# Antibody mutations against a biotin carboxyl carrier protein

The target is the biotin carboxyl carrier protein subunit of a bacterial acetyl-CoA carboxylase.

Target sequence: MGNLVSPLAGNVWKINVSVGDVVEMDDEVIILEALKMETPIYASDAGTVVKIAVKEGESVSEDQVLVVIE

Starting Fv, with the heavy chain (HC) and light chain (LC) each numbered sequentially: VH: QVQLQQSRAELARPGASVKMSCKASGYTFTNALIQWVKQRPGQALEWIGYIMLYNGITKNNQKFKDKATLTADKSSSTAYMQLSSLTSDDSAVYYCARKEVGGEYWGQGTTLTVSS VL: DIVLTQSPAILSVTPGDSVSLSCRASQSVNSLLHWYQQRSHESPRLLITYANILASGIPSRFSGNGSGTDFTLNINSVETEDFGMYFCQQSKRGIATFGGGTKLEIK

The predicted pose of the binder on its target:
Amino acid sequence: MGNLVSPLAGNVWKINVSVGDVVEMDDEVIILEALKMETPIYASDAGTVVKIAVKEGESVSEDQVLVVIE
Amino acid sequence: QVQLQQSRAELARPGASVKMSCKASGYTFTNALIQWVKQRPGQALEWIGYIMLYNGITKNNQKFKDKATLTADKSSSTAYMQLSSLTSDDSAVYYCARKEVGGEYWGQGTTLTVSS
Amino acid sequence: DIVLTQSPAILSVTPGDSVSLSCRASQSVNSLLHWYQQRSHESPRLLITYANILASGIPSRFSGNGSGTDFTLNINSVETEDFGMYFCQQSKRGIATFGGGTKLEIK
Repeated sequence: MGNLVSPLAGNVWKINVSVGDVVEMDDEVIILEALKMETPIYASDAGTVVKIAVKEGESVSEDQVLVVIE
Repeated sequence: QVQLQQSRAELARPGASVKMSCKASGYTFTNALIQWVKQRPGQALEWIGYIMLYNGITKNNQKFKDKATLTADKSSSTAYMQLSSLTSDDSAVYYCARKEVGGEYWGQGTTLTVSS
Repeated sequence: DIVLTQSPAILSVTPGDSVSLSCRASQSVNSLLHWYQQRSHESPRLLITYANILASGIPSRFSGNGSGTDFTLNINSVETEDFGMYFCQQSKRGIATFGGGTKLEIK
């Protein structure tokens, strides 16, 4: 159980997972964009994606929940 | 607009260590991911690892875990890679690269020659 | 480890030909597969990211397709500037590997 949160403000550029996907530690889950730079967001633990709380193109704030992994 | 300038070619003896640099110039920011790639003459590219400048987190290819140490100096927008216990197999061109949305910037490469 | 196998190793063509380069992964990488070009004595250049997204500044004669384990880079009407090495790369888990490359050379 864990929330994958954004470490910085940015835009969601690419979501690499779907609800139900099994992820492992360090899997690339979401790519954020800030000032044209890609910022990959990696899974911190293994688990199953139970919720994707954002959409591609959405602006996000620091500490905003992106994905819930159990 | 953004350029990655890598340090000059290195000559080293077996068993030594070298530290090469990759400096971003132009517009600079704190959320970059810098990756490092090795290429021996006439061979494929080998991914070494990355460092996230935002939080200092690194990830290395297991093959390079004891060979390469990735660091950064956020205030100077410079990433570093130290190679230790050099052998002739370490003779290669080493590239740094920065990912952007829809693209990448690559440094010009640093050639390392390890000679007995 | 995920192994990427590229074929053919060498592809000899005449400018104007259309070609396809293959990259096969030993296990699924979903769409986390990227294509690079490297001309002689140059740094690598990103062509296609995430299987089918054309990188900024890359001509539209390049395209990519595939998912899972089988991926293709297409070059429609090869130009003289396209000769060189082509590598695929996977980025699953932030652990990346490159394929062995395909050399595109003039006939």

All structures and binding effects here are computed predictions, not measurements.

## The acidic patch and HC CDR2

In the starting design, LC N30 has no steady contact and LC S91 only grazes target E28. True or false: LC N30W/S91T is predicted to bind less tightly than the start?

False; it is predicted to bind more tightly and becomes the incumbent, on which the next variant is built. LC W30 lies against target N16, V17 and D27, while LC T91 still grazes target E28. LC K92 gains a salt bridge to target D27, and LC Y50 loses its hydrogen bond to target E28. The broad indole ring plausibly helps by covering unused surface, though neither mutation is tested alone.

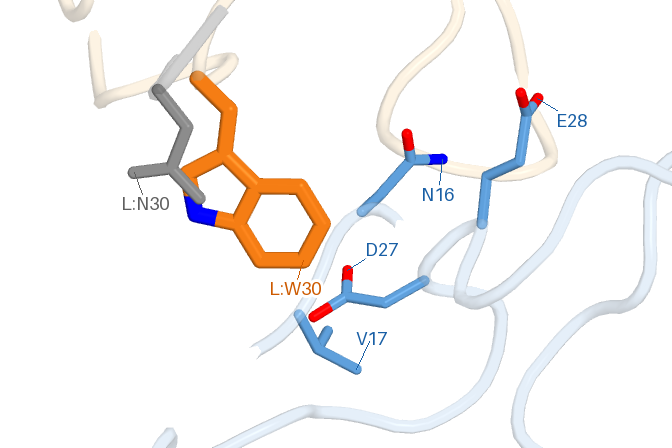
LC N30W near target N16, V17, D27 and E28, with the old side chain gray, the new one orange and target residues blue. Throughout, dashed lines are the polar contacts of just the one model drawn; the text follows the consensus of the predictions, so the two can differ.

HC Y54 rests on target P7 and L8, and LC L32 on target N16 and E28. How does HC Y54N/LC L32F alter recognition?

Predicted recognition worsens sharply, so the incumbent stays. No reliable pose emerges to explain why. Removing a ring from a nonpolar patch could be costly, as could crowding one in beside polar residues.

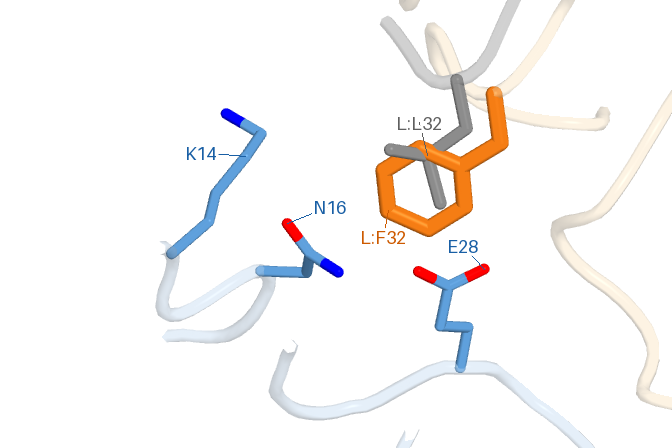
LC L32F with target K14, N16 and E28.

LC K92 forms a salt bridge with target D27 and a backbone hydrogen bond with target E28. Is predicted binding increased, decreased or unchanged by LC K92R?

It is increased, and the mutation is kept. Arginine preserves both interactions and also packs against target D27. Since the charge is the same, the benefit probably comes from the fit of its longer side chain and flat guanidinium group.

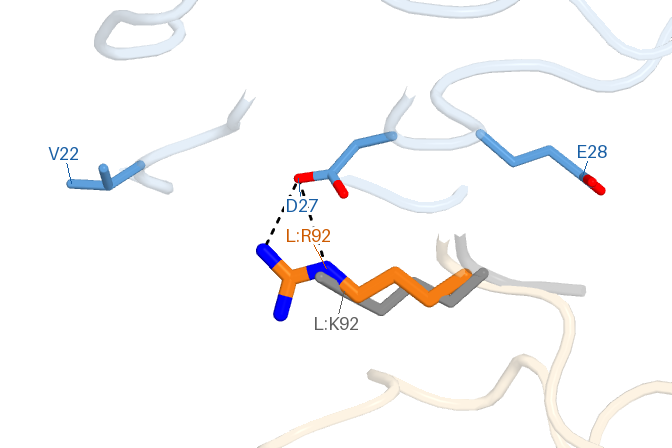
LC K92R with target V22, D27 and E28.

Next door, LC R93 leans on target E24 and forms salt bridges with both E24 and D27. Does LC R93G make a better, worse or equivalent binder?

It makes a far worse one in the prediction and is dropped. The complex cannot be modelled with confidence. This single mutation suggests that the arginine anchors the loop to the acidic patch, although glycine may also make the loop too flexible.

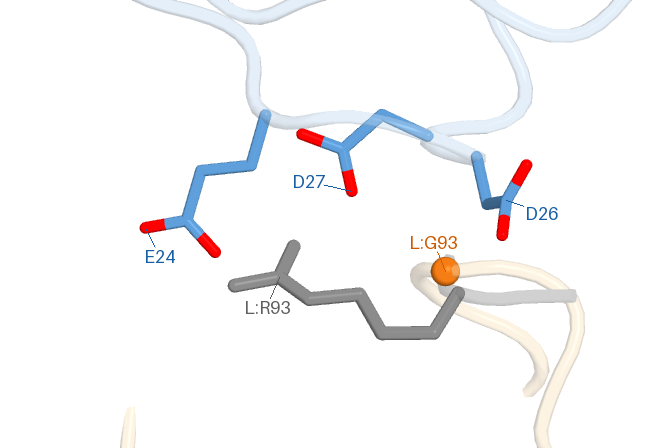
LC R93G with target E24, D26 and D27.

HC Y54 now touches target P7, L8 and T39, while LC L32 meets target N16 and E28. True or false: HC Y54F/LC L32Q is expected to bind less tightly than the incumbent?

False; predicted binding is roughly equal, and the incumbent remains. HC F54 still covers target P7 and L8. LC Q32 touches target N16 and hydrogen-bonds to the backbone of E28, while LC Y50 loses its contacts with target E38. The hydroxyl of HC Y54 seems dispensable, unless the two mutations offset each other.

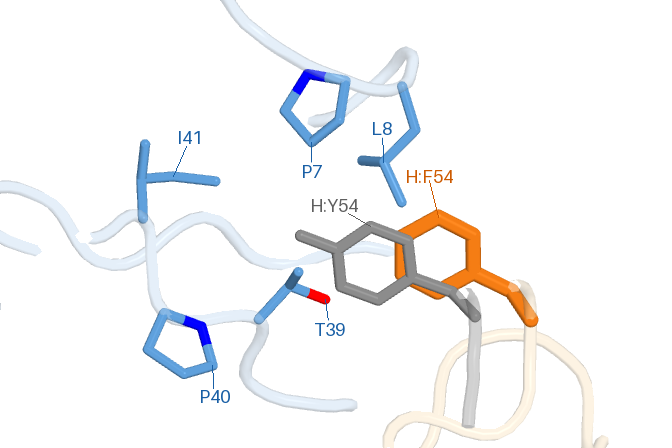
HC Y54F with target P7, L8, T39, P40 and I41.

## Around target W13, D27 and Y42

HC V101 sits against target W13 and E33, with a backbone hydrogen bond to K36. LC R92 engages target D27 and E28. What does HC V101W/LC R92S do to recognition?

Computed recognition becomes much worse, and neither mutation is kept. Without a trustworthy pose, the cause is uncertain: tryptophan may be too large for the valine's site, and serine cannot form a salt bridge to target D27.

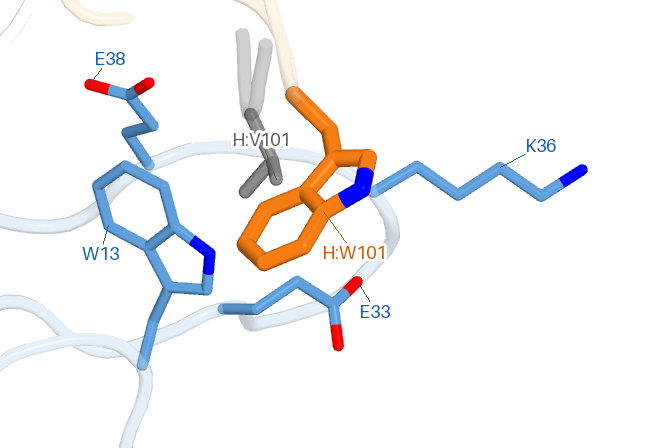
HC V101W with target W13, E33, K36 and E38.

HC Y50 packs against target Y42, and LC R93 pairs with target E24 and D27. Does HC Y50I/LC R93Y leave binding increased, decreased or unchanged?

Predicted binding is decreased, so the incumbent holds. HC I50 scarcely reaches target Y42, though HC K59 now contacts that ring. LC Y93 lies on target E24 and D27 without the salt bridges. Lost aromatic packing, lost charge pairing or both could be responsible.

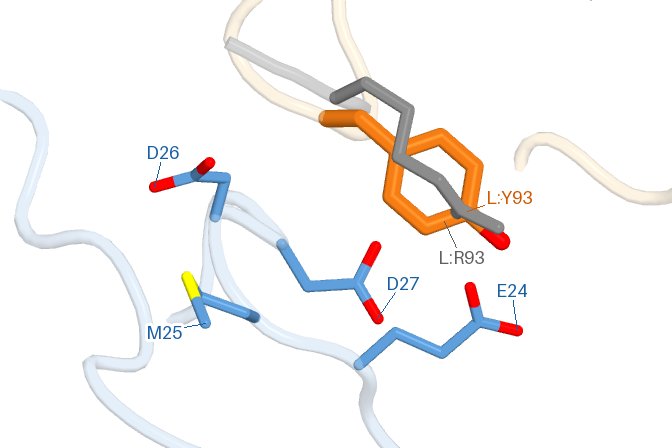
LC R93Y with target E24, M25, D26 and D27.

HC M52 also rests on target Y42, whereas HC I57 has no consistent partner. Is HC M52L/I57K a better, worse or equivalent binder?

It is predicted to be better and becomes the incumbent. HC L52 only brushes target P40 and Y42, and HC K57 makes no steady contact in this model, so the contacts do not explain the gain. Added positive charge may suit this acidic target.

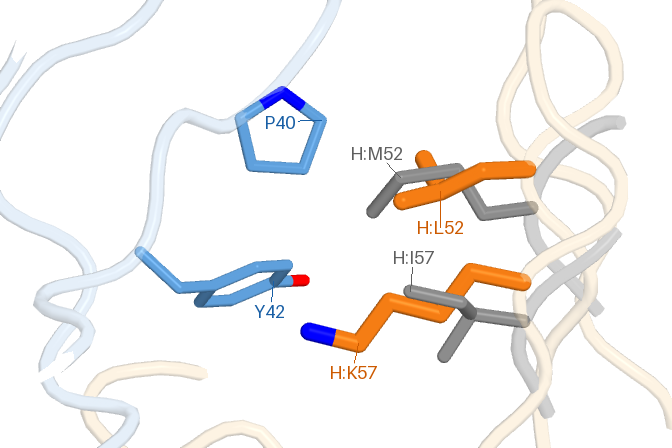
HC M52L/I57K with target P40 and Y42.

## The CDR1 loops and their neighbours

LC L32 still lies against target N16 and E28. True or false: LC L32S weakens predicted binding relative to the incumbent?

False; predicted binding tightens, and the serine is carried forward. LC S32 hydrogen-bonds to target E28. LC Y50 trades its contacts with target E38 for a hydrogen bond to E28 and packing on W13, and HC L52 settles against target Y42. A small hydrogen-bond donor probably suits the nearby carboxylate better than a greasy leucine does.

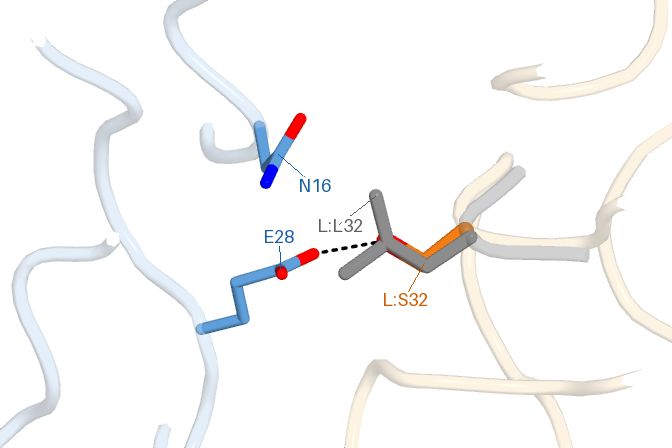
LC L32S with target N16 and E28.

HC N31 touches target L8 and makes a backbone hydrogen bond to target T39. How does HC N31Y affect recognition?

Modelled recognition is essentially unchanged, and asparagine stays. The tyrosine keeps both contacts and adds target A34, L35 and M37. However, HC L33 loses target Y42, and HC E100 shifts from target K36 to M37. These rearrangements may cancel the value of the extra packing.

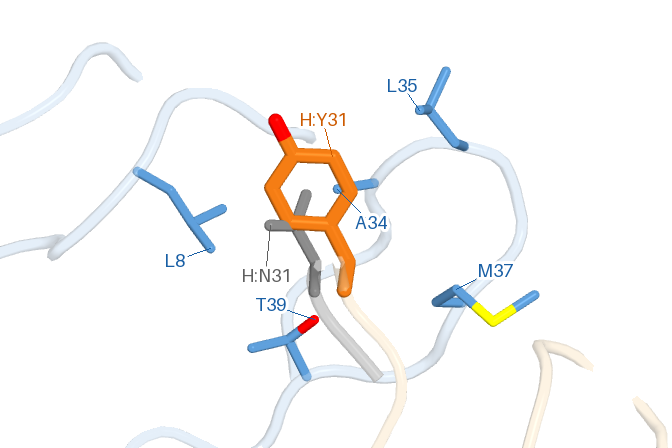
HC N31Y with target L8, A34, L35, M37 and T39.

Unlike HC N31, with its hold on target L8 and T39, LC S31 has no stable contact. Does HC N31Y/LC S31R increase binding, decrease it or leave it unchanged?

Predicted binding is about unchanged, and the variant is set aside. The tyrosine spreads over the same patch, again with packing lost at target Y42 and K36. LC R31 finds no partner, which suggests that positive charge does not help at every position.

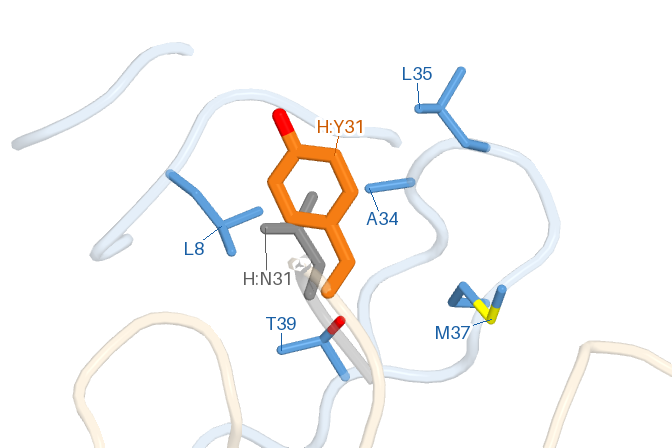
HC N31Y in this variant, beside target L8, A34, L35, M37 and T39.

LC R92 now hydrogen-bonds to the backbone of target V22 as well as engaging D27 and E28. HC N31 still meets target L8 and T39. Is HC N31K/LC R92K better, worse or equivalent?

It is a worse predicted binder and is discarded. HC K31 keeps the bond to target T39 but loses L8. LC K92 keeps the salt bridge and backbone pairing, yet loses the bond to target V22 and the packing on D27. This fits the earlier preference for arginine, though the HC mutation may contribute.

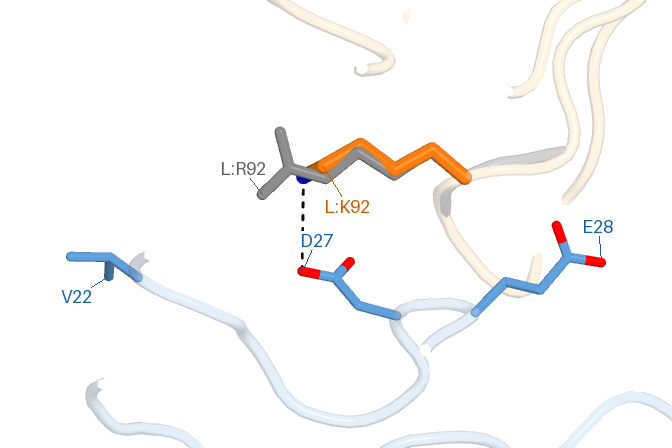
LC R92K with target V22, D27 and E28.

HC L53 makes no lasting contact, while HC N31 sits by target L8 and T39. True or false: HC N31Y/L53F is predicted to bind less tightly than the incumbent?

False; computed binding is about equal, and the incumbent is retained. HC Y31 again adds target A34, L35 and M37, while HC E100 loses target K36. HC F53 does not engage the target, so its ring apparently has little to offer.

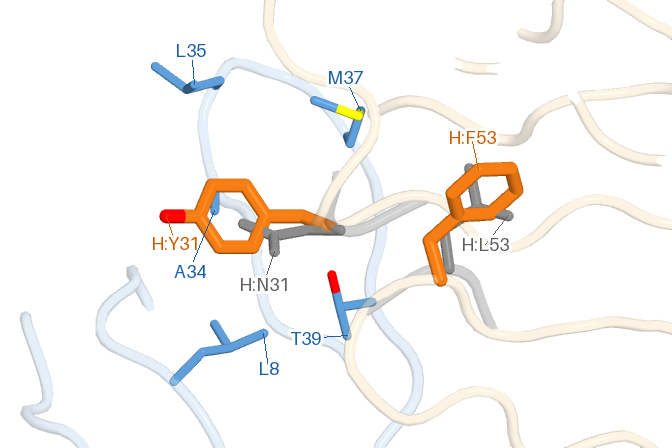
HC N31Y/L53F with target L8, A34, L35, M37 and T39.

LC W30 covers target N16, V17, V23 and D27, and LC R92 holds target V22, D27 and E28. How does LC W30G/R92H change recognition?

Predicted recognition worsens, so neither mutation is adopted. Both positions lose steady contact. HC Y50 gains hydrogen bonds to target E28 and Y42, while HC N31 lets go of target L8 and T39. The two original LC side chains may together help set the orientation of the whole Fv.

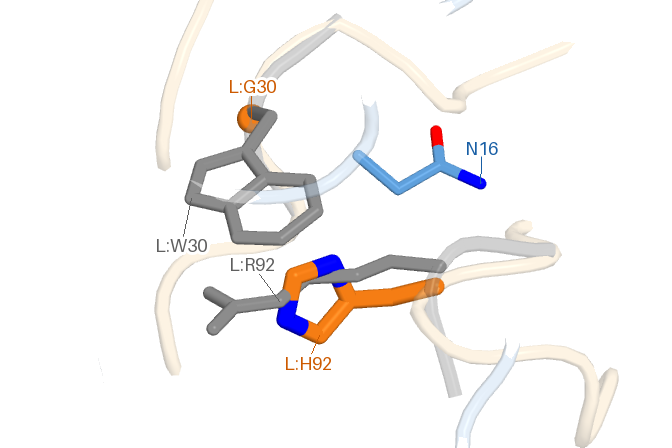
LC W30G/R92H near target N16, with the old binder laid onto the new pose.

HC V101 contacts target W13, E33 and K36, and HC N31 contacts target L8 and T39. With HC N31H/V101I, is binding increased, decreased or unchanged?

It is predicted to be roughly unchanged, and the incumbent stands. Both positions keep their contacts, with HC H31 adding target A34 and L35, and HC I101 adding target E38. HC E100 moves from target K36 to M37. There seems to be room for these modestly larger side chains, but no clear reward.

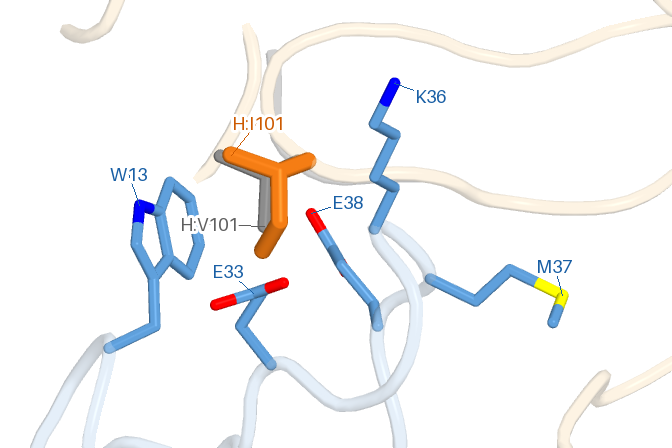
HC V101I with target W13, E33, K36, M37 and E38.

## The whole interface

The best design carries HC M52L/I57K and LC N30W/L32S/S91T/K92R. It is predicted to bind far better than the start, with a confidently modelled interface.

Its sequence is: VH: QVQLQQSRAELARPGASVKMSCKASGYTFTNALIQWVKQRPGQALEWIGYILLYNGKTKNNQKFKDKATLTADKSSSTAYMQLSSLTSDDSAVYYCARKEVGGEYWGQGTTLTVSS VL: DIVLTQSPAILSVTPGDSVSLSCRASQSVWSSLHWYQQRSHESPRLLITYANILASGIPSRFSGNGSGTDFTLNINSVETEDFGMYFCQQTRRGIATFGGGTKLEIK

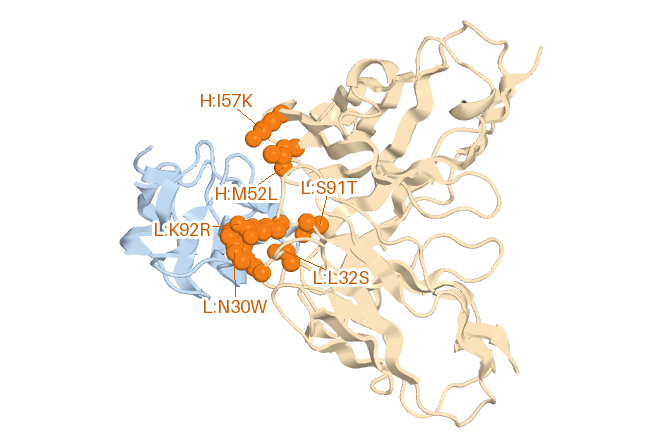
The final complex, with the target pale blue, the binder pale orange and side chains that differ from the start as orange spheres.

The predictions favor arginines at LC 92 and 93, facing the acidic patch of target E24 and D27. Nearby, they favor a broad aromatic at LC 30 and a small hydrogen-bond donor at LC 32. In the final model, LC S32, Y50 and T91 all hydrogen-bond to target E28, and HC K57 and K59 form salt bridges with target D26.

Elsewhere, the favored design relies on nonpolar fit: an aromatic at HC 54 over target P7 and L8, HC L33, Y50 and L52 around target Y42, and a compact branched residue at HC 101 beside target W13.

Extra packing at HC 31 brings no clear predicted gain. The predictions argue against replacing either LC arginine. More tentatively, since these mutations come only in pairs, they argue against removing the rings at LC 30, HC 50 or HC 54, and against bulky aromatics at LC 32 or HC 101.